Mutations in a nanobody designed against dihydroneopterin aldolase

The target was dihydroneopterin aldolase from an Alphaproteobacteria bacterium.

Target sequence: MSNIHYPARLGVHRLRLTPHLGYGEAERAVPQAIEVSVDLYLPQLPEACARDDGAFLCYHQLADVIKEVAYAQPYALIEYMAMRICAAIDAWLEHHAPLAGVRDVRYCFHLAKVQAAVPDLLGGSSFTYSTLPQGVPQ

Starting nanobody, numbered sequentially: EVQLVESGGGLVQAGGSLRLSCAASGSISNIDAMGWYRQAPGKQRVVVASITSSGSTWYSNSVKGRFTISRDNAKNTVYLQMNSLKPEDTAVYYCWLVKNNLAIYWGQGTQVTVSS

Backbone model:
Amino acid sequence: MSNIHYPARLGVHRLRLTPHLGYGEAERAVPQAIEVSVDLYLPQLPEACARDDGAFLCYHQLADVIKEVAYAQPYALIEYMAMRICAAIDAWLEHHAPLAGVRDVRYCFHLAKVQAAVPDLLGGSSFTYSTLPQGVPQ
Amino acid sequence: EVQLVESGGGLVQAGGSLRLSCAASGSISNIDAMGWYRQAPGKQRVVVASITSSGSTWYSNSVKGRFTISRDNAKNTVYLQMNSLKPEDTAVYYCWLVKNNLAIYWGQGTQVTVSS
């Protein structure tokens, strides 16, 4: 069991996007509604927790990172799109987390395709990716 | 509302070039991406090219190296420069955009016909 503690969590929840996503080329030309959620697990409190003008991880910037990747190209597979978005989140964290006084940030990423092409699949489909150490509760 | 007007289509011989334009008007703040579809006779619509608000571009494999997408933010206009045209490029070309992550709009289309 990990002994790493994450006293703070910052989330972007149910970011609604309409990318070109679908296994077939013609299906991909019909925009698909997806929802993206990311929870950042912070091992230290950012400066903003101590001061109202303190440095922080900006959720608007995180949302912009997600949007840029989602709209950069059509995708066949949600797994591939998700991993491209996670790579961009990794790069964003590497550059911005230290400025807020936070290191070794982990996250849980969730991408839901709201309407699946499968008949009668009412809940849609989703992909989840986590960088949390083993044994850390989500 | 957003309105998209395509222009620049026409008849051209194989190997030739055309430049398509698409002017956006109406409620056009917060455009996240713009691009082009095409629909060839008897085929379904496909994505040809796109450009994000940051300027990142993407092209389908069938047009990569021959087509160039660009954007003039001051005029809210996207362009598709189409070089080395082939008869297989014959299609109706539709401009599209994504606004506020919520909606994709597209225009009425412009016909491109490439004769052999």

All structures and outcomes described here were computed, and none was measured in an experiment.

The first candidate was S50->T + L102->I. In the starting design, the initial baseline, S50 of CDR2 grazed target Y71 and A72, and L102 of CDR3 grazed target T18. The predictions suggested that this binder may well bind less avidly. T50 hydrogen-bonded to the target's A72 backbone and I102 met its R16 and T18, but binder T52 lost contact with target Y71, which perhaps outweighed the gains.

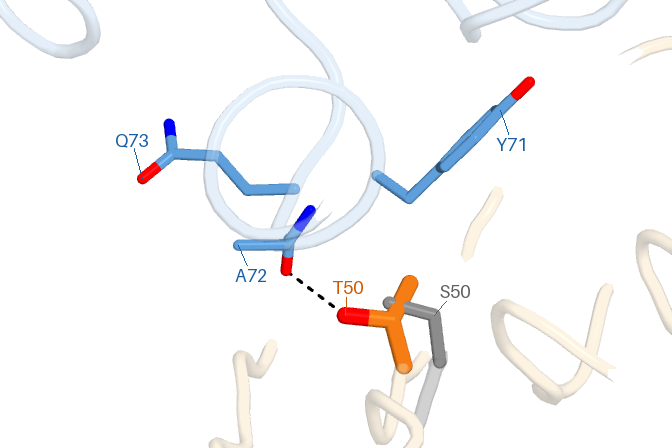
S50->T beside target Y71, A72 and Q73, with the old side chain gray, the new one orange and target residues blue. Each close-up shows one of several predicted models, with close polar atoms joined by dashes; only those that persist from model to model count as bonds in the text.

Next came D32->N + S54->G + S56->T + N101->S. D32 of CDR1 formed a salt bridge with target K67 and lay against Y71, S54 and S56 of CDR2 hydrogen-bonded to target E68, and N101 of CDR3 touched target R16, L17 and K67. The predicted grip tightened, and this became the baseline. The salt bridge disappeared, but G54 and T56 still bonded to E68, and T56 reached target A72. The backbone of S101 bonded to target T18 and Y71, suggesting that a smaller residue let CDR3 settle closer, although no mutation was isolated.

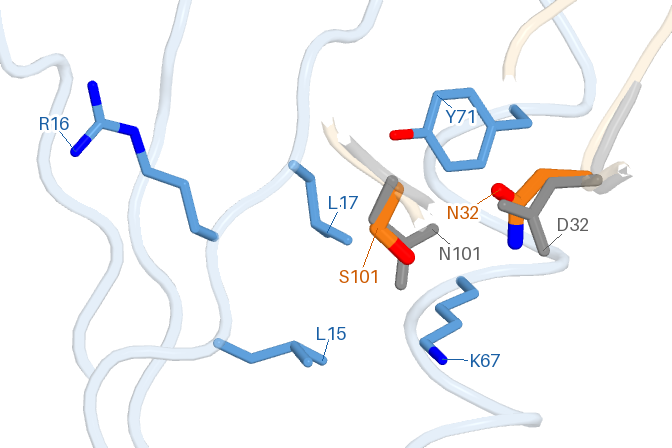
N101->S and D32->N near target R16, L17, K67 and Y71.

In A33->Y + G54->H, the CDR1 alanine had brushed target Y71 and the glycine backbone had bonded to target E68. This sequence was predicted to bind far more loosely. No reliable complex emerged, possibly because rings could not fit where such small residues had been.

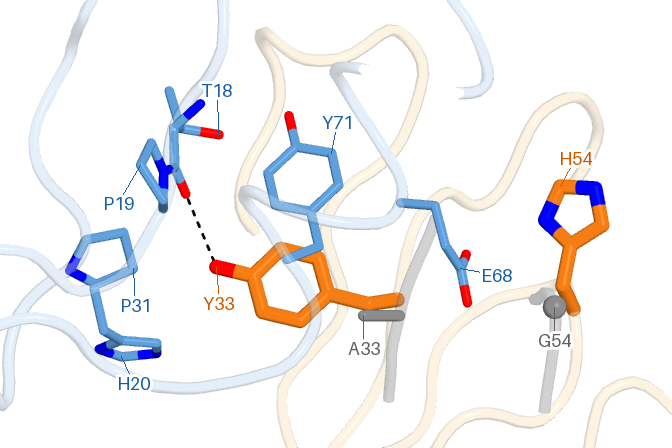
A33->Y and G54->H with target T18, H20, E68 and Y71.

G55->N + S101->L + L102->T altered a CDR2 glycine at the fringe of target E68 and two CDR3 residues whose backbones bonded to target T18. Predicted binding was weaker. N55 stayed peripheral and T102 kept its bond, whereas L101 lost the bonds to target T18 and Y71, a plausible cause of the decline.

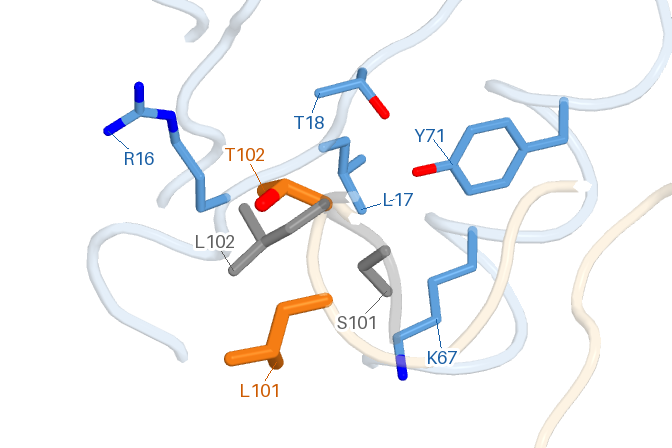
S101->L and L102->T beside target R16, L17, T18 and Y71.

S50->P + T56->S replaced a serine skimming target Y71 and A72 and a threonine that bonded to target E68 and touched A72. In predicted binding, the candidate ranked alongside the baseline, which was retained. P50 made only glancing contact, and S56 kept the E68 bond while losing A72, suggesting that the hydroxyl mattered more than the methyl group.

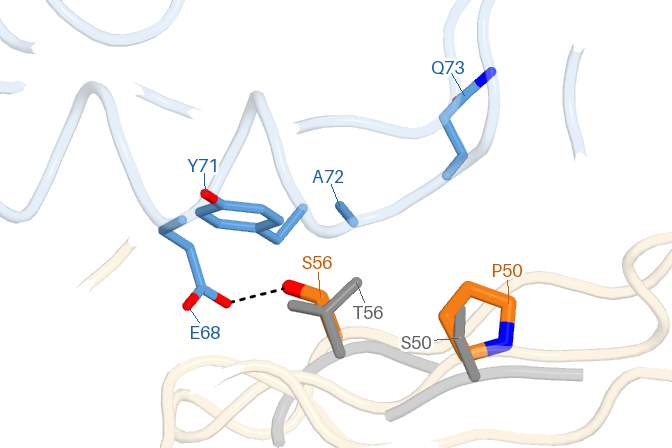
T56->S and S50->P near target E68, Y71 and A72.

V98->N + S101->W changed two CDR3 residues, the valine resting against target Y71 and the serine bonded through its backbone to target T18 and Y71. The binder was expected to bind far less avidly. It could not be placed with confidence, so the loss of a hydrophobic partner for Y71 and crowding by tryptophan remained conjectures.

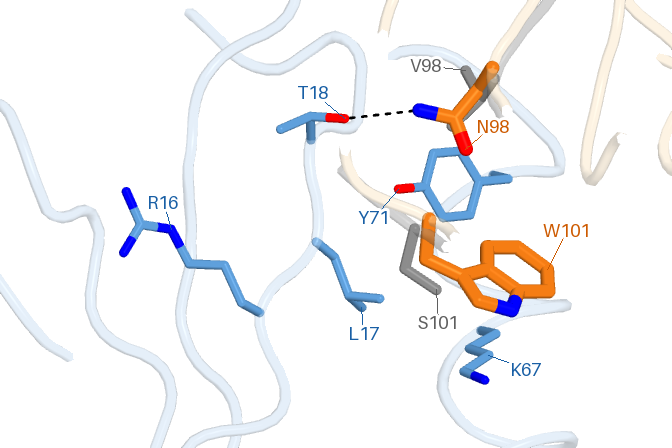
S101->W and V98->N with target R16, T18, K67 and Y71.

L102->I + I104->N also concerned CDR3, where L102 touched target R16 and bonded to T18, and I104 lay against target P31. The modelled grip tightened, and both mutations entered the baseline. I102 lost the backbone bond but spanned target R16, L17 and T18, while N104 kept P31 and hydrogen-bonded to T18. The framework also shifted: binder Q44 bonded to the target's A26 backbone and binder W106 met P31, while binder R45 released target A29. Fuller coverage around T18 may have helped.

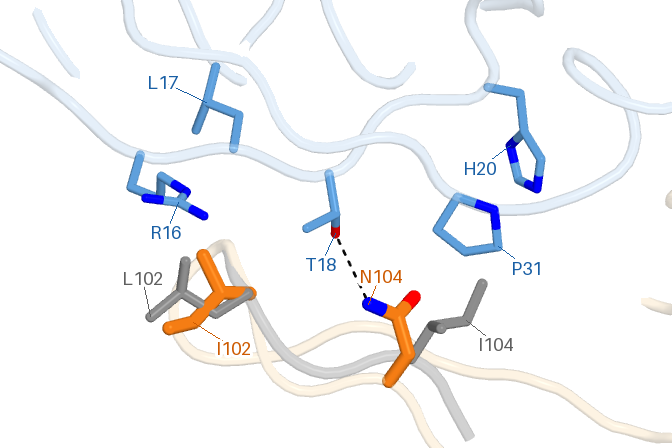
L102->I and I104->N beside target R16, L17, T18 and P31.

T56->Y + S101->N replaced hydrogen-bonding partners of target E68 and of target T18 and Y71, respectively. The resulting sequence bound more loosely in the predictions. N101 preserved the backbone bonds, but Y56 only touched target A72, and the framework lost contacts with target A26 and A29. Removing a short hydroxyl donor from the E68 carboxylate probably contributed.

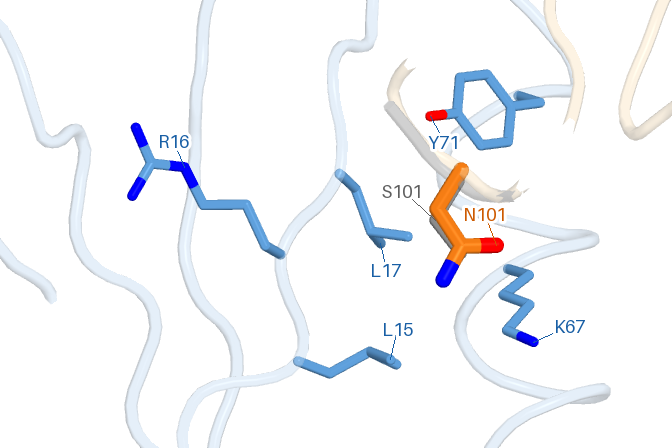
S101->N near target R16, L17, K67 and Y71.

The next candidate was I28->V + N100->D + S101->T + I102->T. I28 of CDR1 and N100 of CDR3 had no persistent partner, S101 bonded to target T18 and Y71, and I102 covered target R16 to T18. Computed binding was about the same, and the baseline stood. V28 and D100 remained free, T101 added a bond to the target's R16 backbone, and T102 covered the same stretch. Lost contacts with target A29 and A72 may have offset any gain.

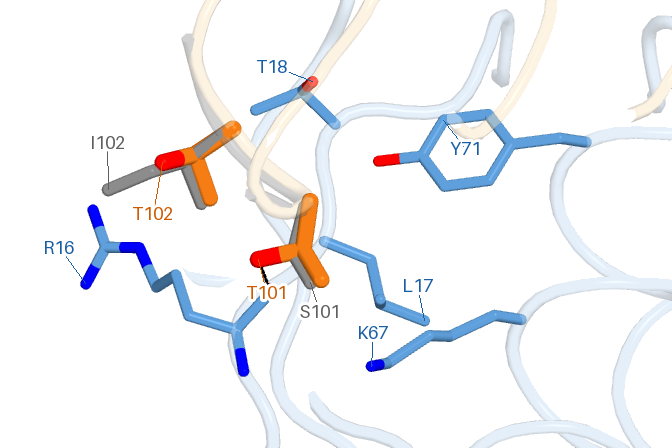
S101->T and I102->T with target R16, L17, T18 and K67.

I102->V + N104->I shortened the side chain lying along target R16 to T18 and removed the amide bonded to T18. The candidate was predicted to rank level with the baseline and was not adopted. V102 gave up target L17 but gained a backbone bond to T18, I104 touched only target P31, and the framework contacts reverted to their earlier arrangement. The bond from N104 therefore seemed replaceable.

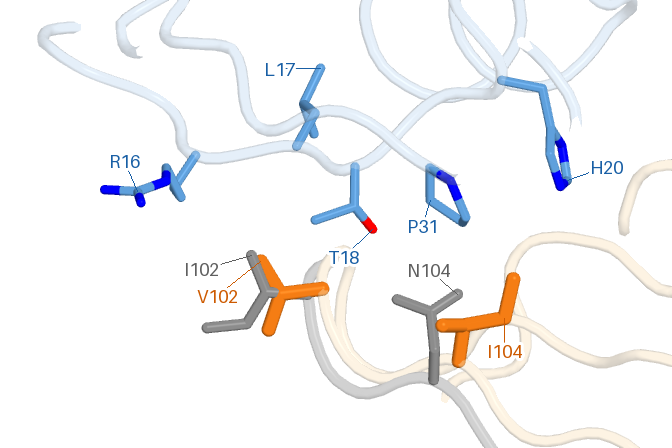
I102->V and N104->I near target R16, L17, T18 and P31.

N32->L + S50->L + V98->M changed three residues around target Y71, which N32 and V98 leaned against and S50 merely brushed. The model indicated that this binder may well bind far less avidly. No dependable arrangement was found, perhaps because the bulkier hydrophobic side chains together left too little room for the tyrosine.

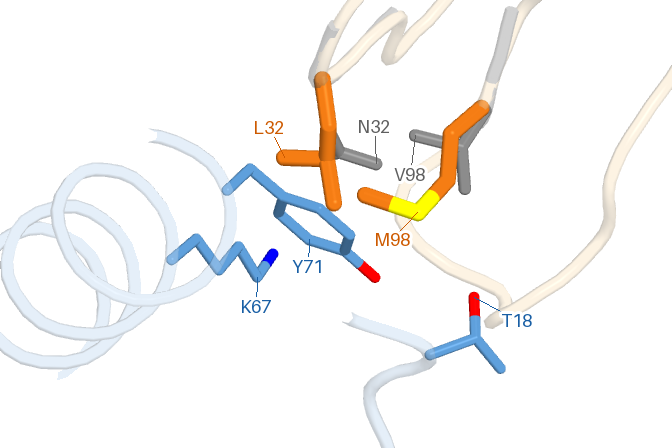
V98->M and N32->L with target T18, K67 and Y71, the variant laid onto the baseline's pose.

In T52->Y + S101->I, the CDR2 threonine had bonded to target E68 and touched Y71, while the serine backbone had bonded to target T18 and Y71. The predicted grip loosened greatly. With no trustworthy structure to inspect, one could only infer that the larger residues disrupted these close polar contacts.

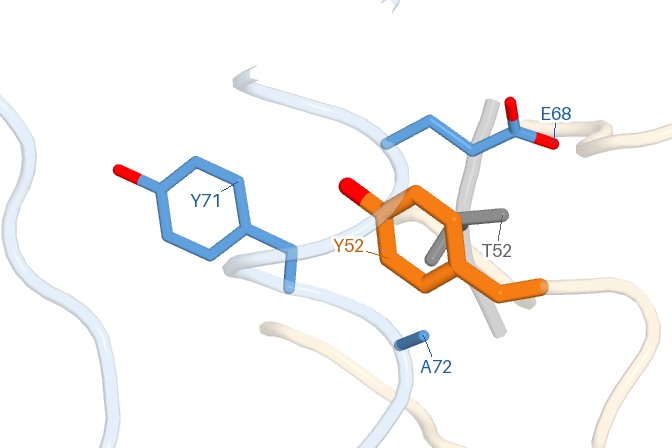
T52->Y beside target E68, Y71 and A72.

T57->I + N100->D + I102->T involved a CDR2 residue grazing target A72, a CDR3 residue with no lasting contact, and the isoleucine along target R16 to T18. This sequence was predicted to bind more tightly and became the baseline. Neither I57 nor D100 engaged the target consistently, and T102 kept the same partners. Binder S101 lost its backbone bonds to T18, although its side chain bonded to target K67. The contacts did not clearly explain the gain, and the same two CDR3 mutations had earlier brought no net benefit in other company.

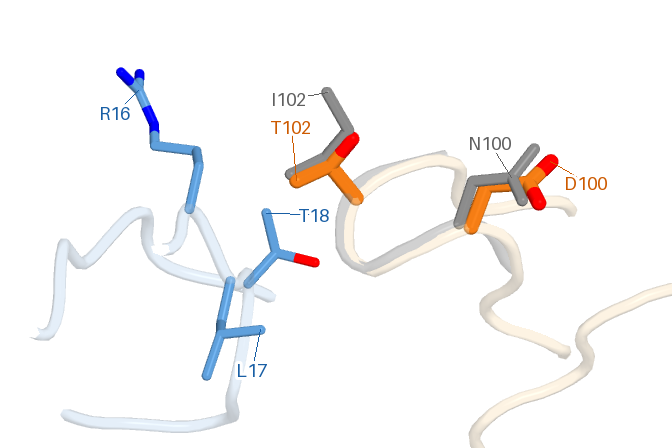
I102->T and N100->D with target R16, L17 and T18.

T52->G + S101->F removed the hydroxyls bonded to target E68 and K67, respectively. Predicted binding was far weaker, and the complex could not be modelled convincingly. Glycine offered no side chain to E68 or Y71, and phenylalanine was probably too large for its site.

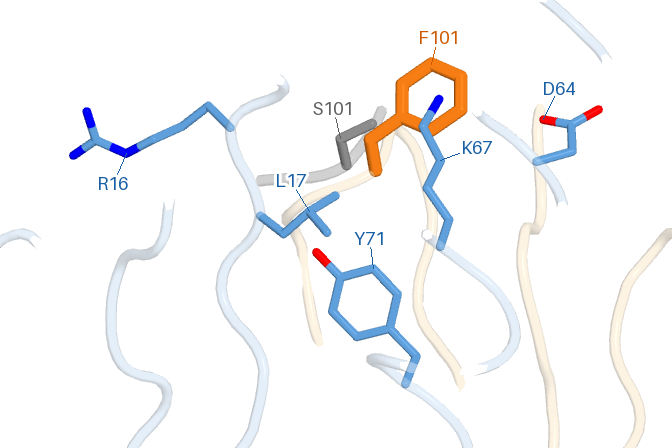
S101->F near target R16, L17, K67 and Y71.

I28->V + N32->Y + S101->T + N104->H altered a residue without a stable partner and three that contacted, in turn, target Y71, K67 and Y71, and T18 and P31. The candidate ranked far below the baseline in predicted binding. Y32 bonded to K67 and H104 to T18, while T101 lost the K67 bond and binder T102 lost target L17. These exchanges hardly explained so large a fall. Since V28 and T101 had been tolerated before, the new rings were the likelier cause.

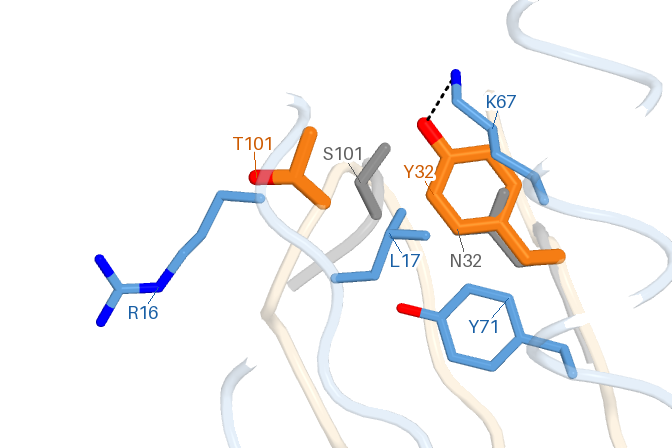
S101->T and N32->Y beside target R16, L17, K67 and Y71.

The best design was thus the baseline established by T57->I + N100->D + I102->T. Relative to the start, it carried D32->N + S54->G + S56->T + T57->I + N100->D + N101->S + L102->T + I104->N, and it was predicted to bind far better, with a confidently modelled interface.

Final sequence: EVQLVESGGGLVQAGGSLRLSCAASGSISNINAMGWYRQAPGKQRVVVASITSGGTIWYSNSVKGRFTISRDNAKNTVYLQMNSLKPEDTAVYYCWLVKDSTANYWGQGTQVTVSS

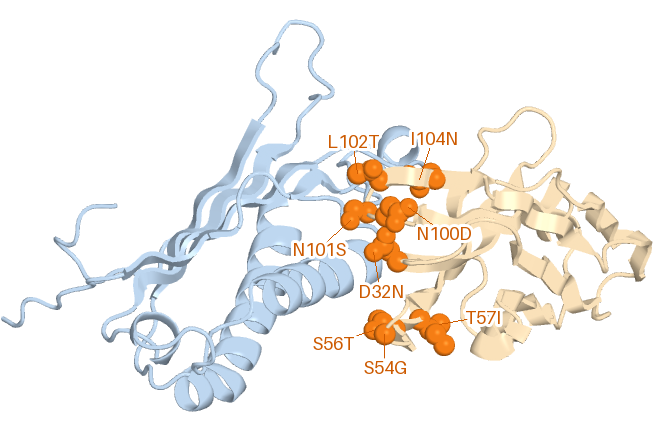
The final complex, with the target pale blue, the binder pale orange and side chains differing from the start shown as orange spheres.

Against this target, the predictions favored compact residues around the helix bearing K67, E68 and Y71. Target E68 was served by short hydroxyl side chains at binder 52 and 56 and by the backbone of G54, and target Y71 by binder N32, T52 and V98. Binder 101 was best kept small and polar, preferably serine, while isoleucine, valine or threonine at 102 suited the target stretch from R16 to T18. At 104, asparagine or isoleucine could cover target P31. Binder Y37, V47 and W96 against target H20, and W58 against target Q73 and P74, completed the interface, though they were never varied.

The predictions argued against large hydrophobic residues at binder 101, added bulk around target Y71, and removal of hydrogen bonds to target E68. Because mutations always came in groups, these preferences were inferred from recurring patterns, and new contacts alone did not guarantee stronger predicted binding.